The starting design was an antibody Fv set against a largely helical surface of an AraC family transcriptional regulator from Fusicatenibacter. No binder described here was made or tested; structures and binding effects alike are computed predictions.

Target: MIQDLAPKTESDDTPRKIMAYINEHYGDSSLSVTSASEAFSMSSSYLSTYFKKHLDVTFSKYLEGLRIEKACELIRNSDLNIEAIAAEVGYTNSLSFRRAFKKVMGMPPSSYR

Starting design: VH: QVQLQQPGSELVRPGASVKLSCKASGYDITGFALHWVKQRPGQGLEWIGNILLVGGDTNYNEKFKRKATLTVDTSSNTAYMELSSLTSEDSAVYFCTVIAEDYWGQGTSVTVSS VL: DVVMTQTPLSLPVSLGDQASISCRSSQSLLDSDGENWLHWYLQKPGQSPKLLIYKASNRASGVPDRFSGSGSGTDFTLKISRVEAEDLGVYFCSQNLNSHPTFGGGTKLEIK

This is the structural model for those sequences.
């Protein structure tokens, strides 16, 4: 158990810090529960449970929603093509991006151009 | 079971505003876009807009940009649509929906009457 | 806006009949991945729409196999091989590929 490695504070800001970390690093295609757990000195399963318990959303679902939200901003505010947008928001290829976009939005990215 | 709960009806006066709620129960909707759809009696459906629940980013049908305002309160799993400057053209049933998962609220019937 | 034109507007049938509903789009609904972003919904009186067919030809969960969708690009068809009483209501096609979602005007399936 790695609880002893995660310092306690009076207000326990750890969930907010994990959220801020995701908000800063969403564009990094390697961001995962694993890489975030290493940054916070937690096991992946502990970080997942801790995040869900305190923020009422899974790490992966939050990251996906955030990436798609940022993609919508880019679609509206830039001339980037879909492959460039996918890379900018952290997807390694446009197929994965289009699948995530459809999953979150219920429609393909073209509905926003 | 997943439910999107909407109040059944609202009776409002011309020129007023109304704020319609859509509360998710049995399911966390934070990872999805929530869409709003208008249906006038005996007529087809019109898409109003959506809101991405993770950060509150909104997208609007141009026709509704000055009519509707979409917000979300993630702590209560409740989305809102405020309709302003109501006229008889706004009398309709308004649905909230997570299109990606085919979840639909039961609709709120808004009647604008003097 | 992408215009969705449904025919017929009203389709009277006897139970057990085959029914066929047409939907035409003013723009192609075929995306770069080869998928058609055309969907069919059924709305019964006093209820919300329910998805029947997604991406032109795929039945949604729980939809009987007497429902089938076909077509590509701009022309699409919904068929019901043997109409049952539970199938009565208004059918809408919708697209969500281009611009924002738009819907057909509806086809009312009703008893003769």
């Amino acid at each position: 158990m790695i609880q002893d490695l995660a310092p306690k504070t009076e207000s326990d800001d750890t969930p907010r810090k994990i959220m801020a970390y995701i908000n800063e690093h969403y564009g990094d295609s390697s961001l995962s529960v694993t890489s975030a757990s290493e940054a916070f000195s937690m096991s992946s399963s502990y970080l997942s449970t801790y995040f869900k318990k305190h923020l009422d959303v899974t790490f992966s679902k939050y990251l996906e929603g955030l990436r798609i939200e940022k993609a919508c901003e880019l679609i509206r505010n830039s001339d980037l093509n879909i492959e460039a947008i996918a890379a900018e928001v952290g997807y390694t290829n446009s197929l994965s991006f289009r699948r995530a976009f459809k999953k979150v939005m219920g429609m393909p990215p073209s509905s926003y151009r | 079971q997943v439910q999107l709960q909407q109040p059944g009806s609202e009776l409002v006066r011309p020129g007023a505003s109304v704020k319609l709620s859509c509360k998710a129960s049995g399911y966390d909707i934070t990872g999805f876009a929530l869409h709003w759809v208008k249906q006038r009696p005996g007529q087809g459906l019109e898409w109003i807009g959506n809101i991405l629940l993770v950060g509150g980013d909104t997208n609007y049908n141009e026709k509704f940009k000055r009519k509707a305002t979409l917000t979300v309160d993630t702590s209560s799993n409740t989305a809102y649509m405020e309709l302003s400057s109501l006229t008889s053209e706004d009398s309709a049933v308004y649905f909230c929906t997570v299109i990606a998962e085919d979840y639909w609220g039961q609709g709120t019937s808004v009647t604008v009457s003097s | 806006d992408v215009v969705m034109t449904q025919t017929p507007l009203s389709l009277p049938v006897s139970l057990g009949d085959q029914a066929s509903i047409s939907c035409r789009s003013s723009q192609s609904l075929l995306d770069s991945d080869g998928e058609n972003w055309l969907h069919w919904y059924l709305q019964k009186p006093g209820q919300s729409p329910k998805l029947l067919i997604y991406k032109a030809s795929n039945r949604a969960s729980g939809v009987p196999d007497r429902f089938s969708g076909s077509g590509s690009g701009t022309d699409f068809t919904l068929k019901i091989s043997r109409v049952e009483a539970e199938d009565l209501g208004v059918y809408f096609c919708s697209q969500n590929l281009n611009s924002h979602p738009t819907f057909g005007g509806g086809t009312k399936l009703e008893i003769k």

Residues are numbered sequentially along each chain, not by an antibody convention. The heavy chain's CDR-H2 lay across target Glu69 and reached Arg76, while CDR-H1 met the backbone of target Val104 and Met105. On the light chain, acidic CDR-L1 residues paired with target Arg98 and Lys102, and CDR-L3 ran alongside target Ser110 and Ser111.

The first candidate, light N96S, was predicted to bind more strongly than the starting design and became the parent sequence. In CDR-L3, Asn96 had hydrogen-bonded to the target's Gly106 backbone and rested on its Met107. Serine kept only a backbone bond to target Ser111, but heavy Trp47 and Asn50 now packed against target Tyr112. The smaller side chain may have let the Fv settle more closely there.

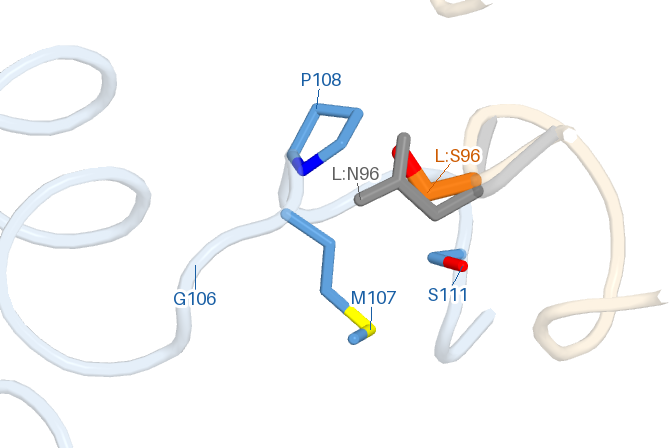
Light N96S (old side chain gray, new orange) with target Gly106, Met107, Pro108 and Ser111 (blue). In every panel, a dashed line is a polar contact in that particular model; some don't hold up in repeat predictions, and the text doesn't count them.

With light W37F, the modelled interaction was undermined. This framework tryptophan had covered target Lys102, Met107 and Pro108, and phenylalanine no longer reached the methionine. The broader indole probably suited this patch better.

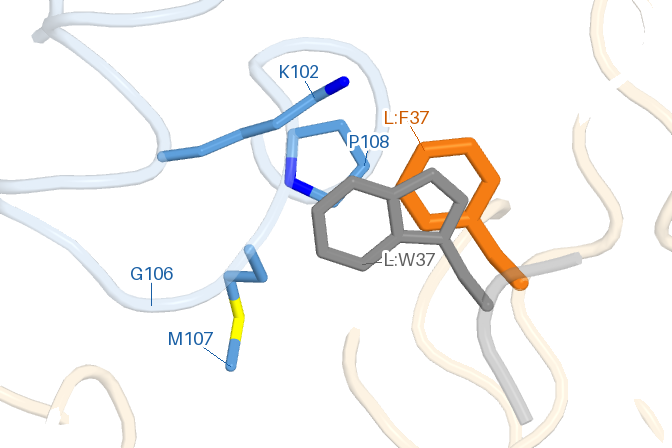
Light W37F with target Lys102, Gly106, Met107 and Pro108.

Heavy L52N was dropped, with far poorer predicted binding. In CDR-H2, Leu52 had nestled against target Ile68, Glu69 and Met105. The variant could not be placed reliably, but burying a polar amide against mostly nonpolar atoms would plausibly be costly.

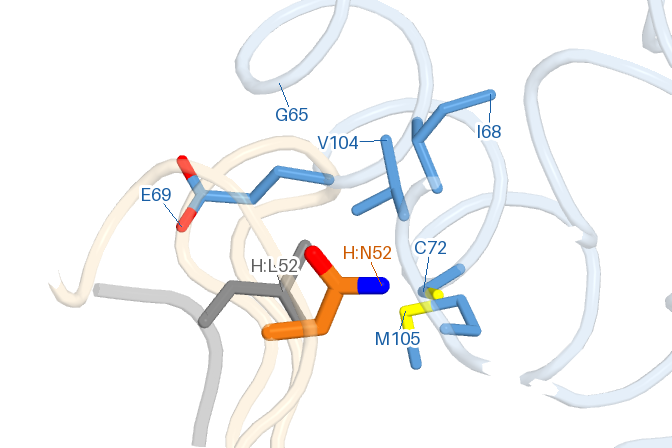
Heavy L52N, laid onto the parent's pose, with target Ile68, Glu69 and Met105.

Judged against the parent sequence, heavy F32Y + light H100R conferred improved predicted binding, and both mutations were carried forward. In CDR-H1, tyrosine preserved the phenylalanine's packing on target Lys103 and Val104, and also lay against and hydrogen-bonded to target Lys61. In CDR-L3, the histidine had only grazed target Ser111, whereas the arginine formed a backbone-to-backbone bond with it. Either mutation, or both, could have been responsible.

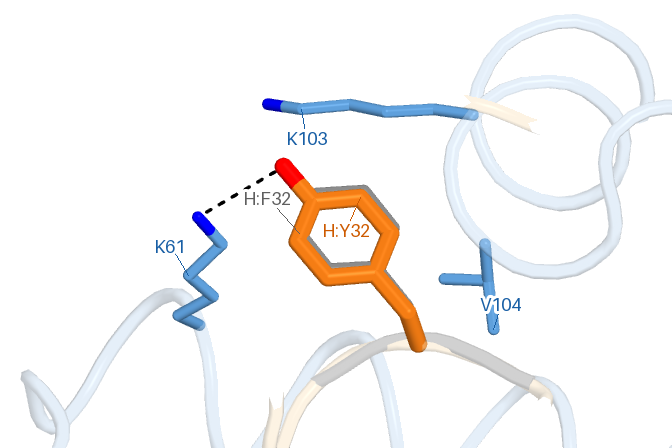
Heavy F32Y with target Lys61, Lys103 and Val104.

Introduced into the binder, light S96D severely compromised the computed affinity. Ser96 by then rested on target Met107, and the aspartate variant found no convincing binding mode. Since the similarly sized asparagine had been accommodated, a charge beside the methionine was the likelier problem.

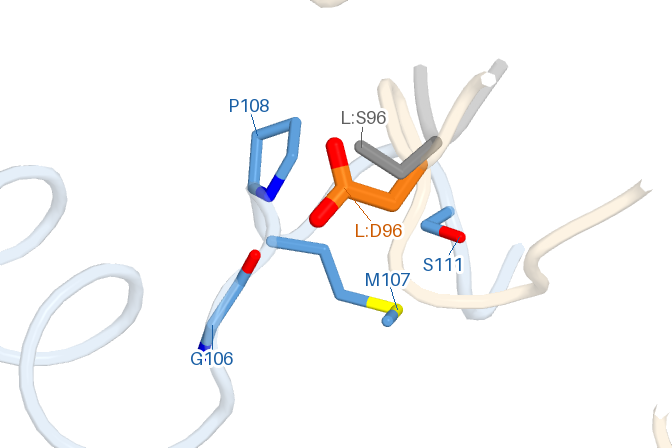
Light S96D, laid onto the parent's pose, with target Gly106, Met107, Pro108 and Ser111.

Set against light D31H, the parent sequence was predicted to be much the better binder. Asp31 of CDR-L1 had formed a salt bridge with target Lys102. The variant's placement was uncertain, but a bulkier, largely neutral ring presumably fitted this basic surface poorly.

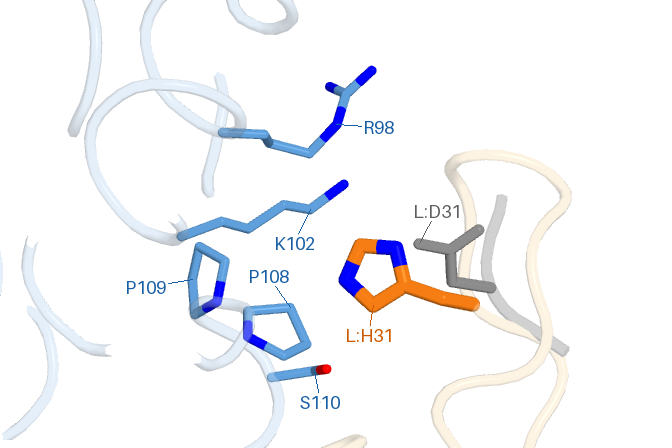
Light D31H, laid onto the parent's pose, with target Arg98, Lys102 and Pro108.

The light D33N + L97D variant was expected to bind far more weakly than the parent sequence. Asp33 had bridged target Arg98 and Lys102, while Leu97 had bonded through its backbone to target Ser110 and Ser111. No dependable complex emerged. Neutralizing CDR-L1, adding charge to CDR-L3, or both might have done the damage.

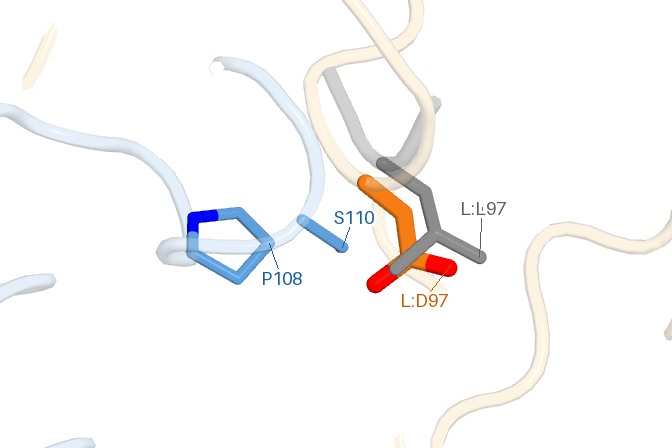
Light L97D, laid onto the parent's pose, with target Pro108 and Ser110.

With heavy V54H, the predicted strength of the interaction was essentially undisturbed, and the parent sequence was retained. Like valine, histidine lay on target Tyr62 and Gly65, though it exchanged Glu69 for Leu66. Heavy Leu52 gained contact with target Cys72, while heavy Thr30 left target Val57 and heavy Tyr32 lost its bond to target Lys61. These shifts apparently balanced out.

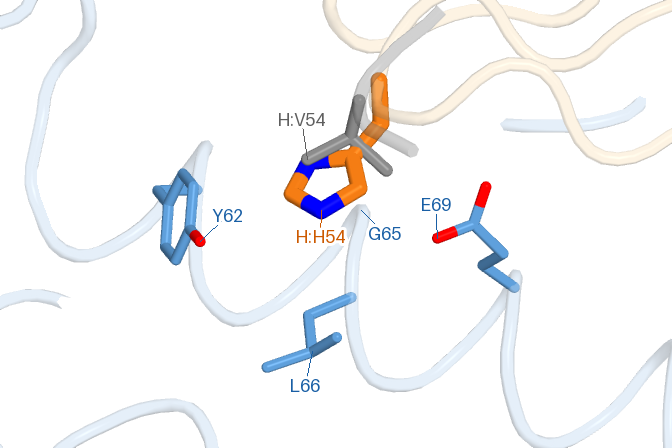
Heavy V54H with target Tyr62, Gly65, Leu66 and Glu69.

Heavy D28V + light S99T was set aside as a weaker predicted binder. In CDR-H1, valine removed a like-charge approach to target Asp56 but also gave up the aspartate's packing on target Val57. In CDR-L3, threonine lost the serine's backbone bond to target Ser110. Heavy His35 and Trp47 also slipped off target Met107 and Tyr112, respectively. Neither mutation could be blamed individually.

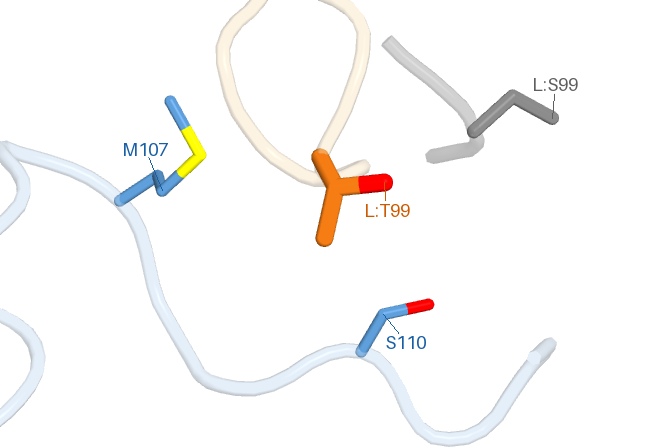
Light S99T, with the parent laid onto the new pose, beside target Met107 and Ser110.

Relative to the parent sequence, light S99G diminished predicted binding. The backbone bond to target Ser110 disappeared, leaving glycine just brushing target Ser111. Heavy Trp47 and Asn50 stopped packing on target Tyr112, and heavy Thr58 released target Arg76. Serine may have held CDR-L3 in a shape that also supported the neighboring heavy-chain contacts.

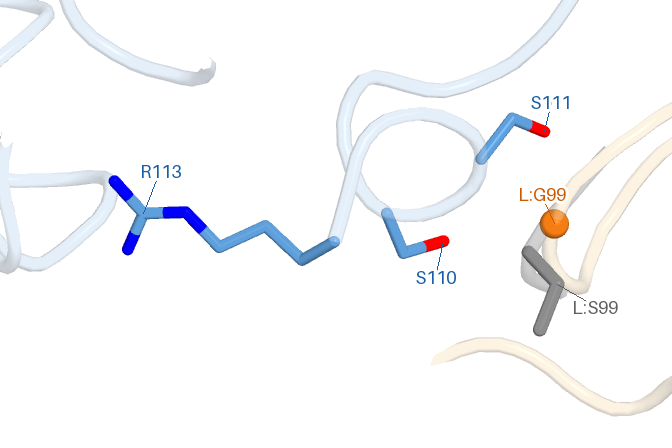
Light S99G with target Ser110, Ser111 and Arg113.

Introducing heavy Y32A lowered the computed affinity. Alanine scarcely reached target Val104, forfeiting the tyrosine's packing on target Lys61 and Lys103 along with its hydrogen bond. This suggested that a large ring was useful here, without separating the ring's contribution from the hydroxyl's.

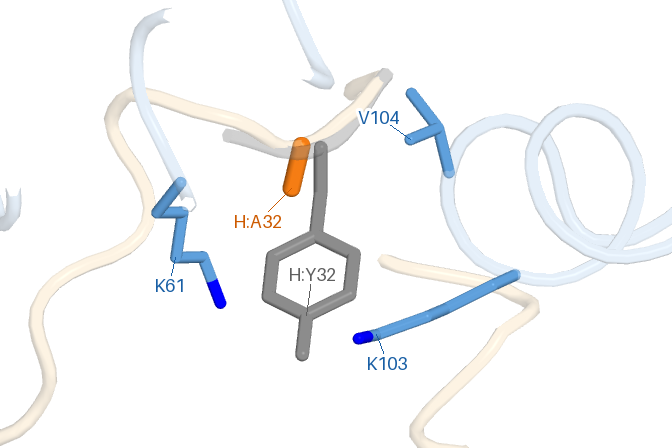
Heavy Y32A with target Lys61, Lys103 and Val104.

Compared with heavy G55W, the parent sequence remained by far the better binder in the prediction. Tryptophan spread over target Tyr62, Leu66 and Glu69, but the backbone bonds from heavy Gly55 and Gly56 to that glutamate were lost. Heavy Val54 also lifted off target Gly65. The bulk probably distorted a CDR-H2 turn that relied on glycine, at a cost the new packing could not repay.

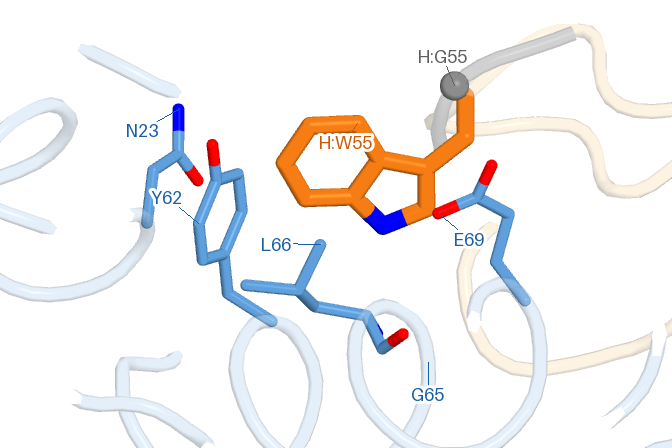
Heavy G55W with target Tyr62, Gly65, Leu66 and Glu69.

The heavy T58D variant was expected to show weaker binding than the parent sequence. Thr58 of CDR-H2 had engaged target Arg76 through its backbone. Aspartate lost that bond and formed no salt bridge in return, and light Ser99 let go of target Ser110. Opposite charge evidently offered little without suitable geometry.

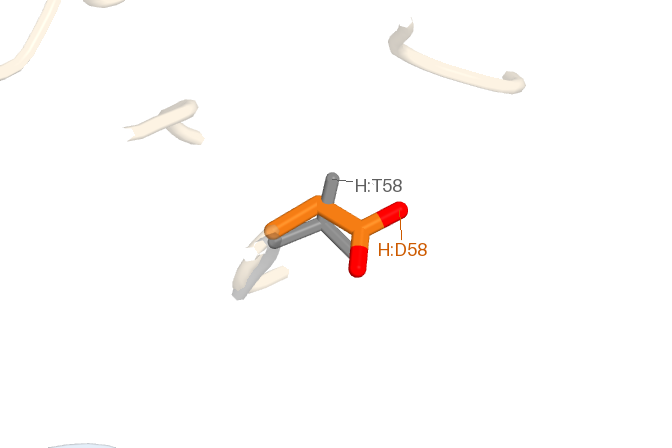
Heavy T58D, with no target residue close enough to be drawn.

With light S99Y, the modelled interaction was badly undermined. The backbone bond moved from target Ser110 to Ser111. Despite new contacts elsewhere, heavy His35 came off target Met107, and heavy Trp47 and Asn50 lost interactions with target Tyr112. As with threonine and glycine, replacing the serine seemed to unsettle the region where the two chains met the target together.

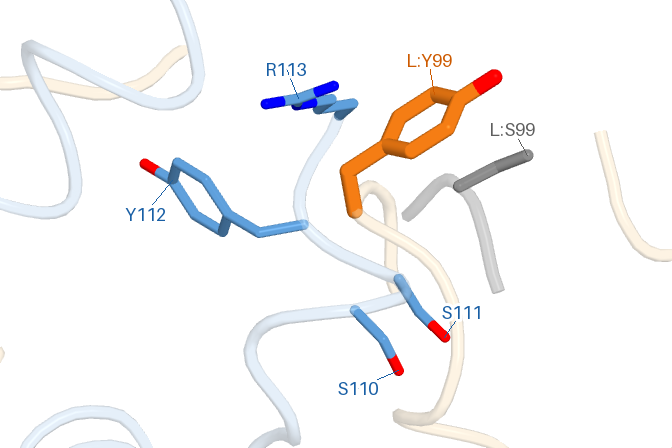
Light S99Y with target Ser110, Ser111, Tyr112 and Arg113.

Light S32N brought neither gain nor loss in predicted binding and was not adopted. This CDR-L1 serine had only skimmed target Arg98, and asparagine made no lasting contact, as would suit a position at the rim.

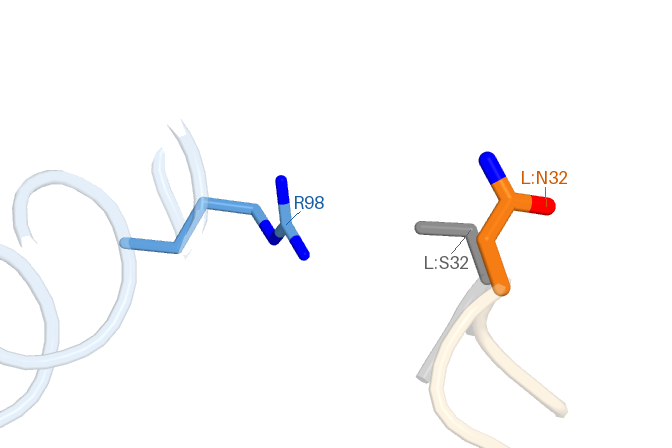
Light S32N with target Arg98.

Judged against the parent sequence, heavy T30I conferred improved predicted binding and was kept. Both residues packed on target Val57, but isoleucine offered a larger, wholly nonpolar surface. Nearby, heavy Asp28 gained hydrogen bonds to the backbone of target Asp56 and Thr58 and packed on target Lys61. Better seating of CDR-H1 apparently outweighed the loss of light Asp31's salt bridge and light Ser99's backbone bond.

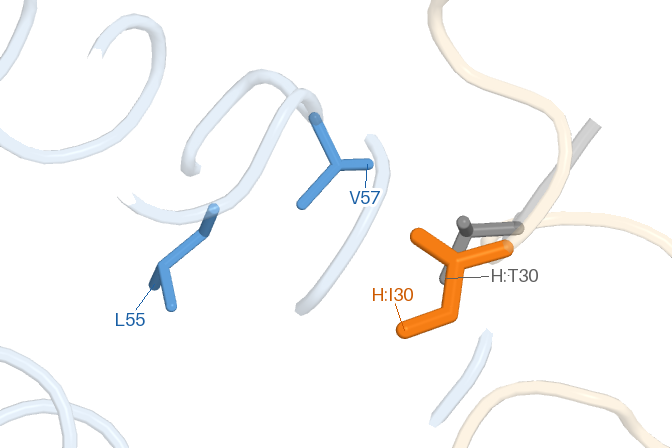
Heavy T30I with target Leu55 and Val57.

That candidate was the best overall, combining heavy T30I + F32Y with light N96S + H100R. It had a confidently modelled interface and was predicted to bind far better than the starting design.

Final design: VH: QVQLQQPGSELVRPGASVKLSCKASGYDIIGYALHWVKQRPGQGLEWIGNILLVGGDTNYNEKFKRKATLTVDTSSNTAYMELSSLTSEDSAVYFCTVIAEDYWGQGTSVTVSS VL: DVVMTQTPLSLPVSLGDQASISCRSSQSLLDSDGENWLHWYLQKPGQSPKLLIYKASNRASGVPDRFSGSGSGTDFTLKISRVEAEDLGVYFCSQSLNSRPTFGGGTKLEIK

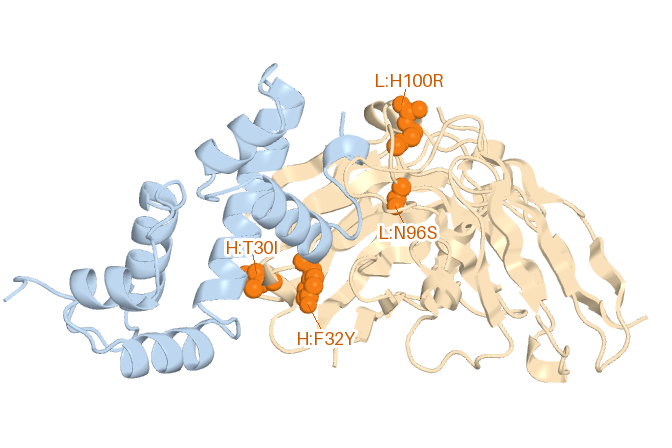
The final complex, with the target pale blue, the binder pale orange and side chains that differ from the start as orange spheres.

For this target, the predictions favored nonpolar cover at several points: heavy Ile30 on target Val57, heavy Leu52 on target Met105, and the broad light Trp37 over target Lys102 and Pro108. They favored an aromatic ring at heavy position 32, although its contacts were not among the firm ones in the final model. In CDR-H2, heavy Gly55, Gly56 and Asp57 held target Glu69 through their backbones, and heavy Asp57, Thr58 and Asn59 gathered around target Arg76. Heavy Trp47, Asn50 and Asn59 enclosed target Tyr112.

On the light chain, the predictions favored an acidic CDR-L1 facing target Arg98 and Lys102, serines at positions 96 and 99, and the Leu97 backbone paired with target Ser110 and Ser111. Heavy position 54 and light position 32 each tolerated the one alternative tried. The changes to avoid were a polar residue at heavy 52, bulk at heavy 55 or light 99, aspartate at light 96 or heavy 58, histidine at light 31, and trimming the rings at heavy 32 or light 37. Added packing or charge did not pay in these models when existing backbone hydrogen bonds to target Glu69 or Arg76 were the price.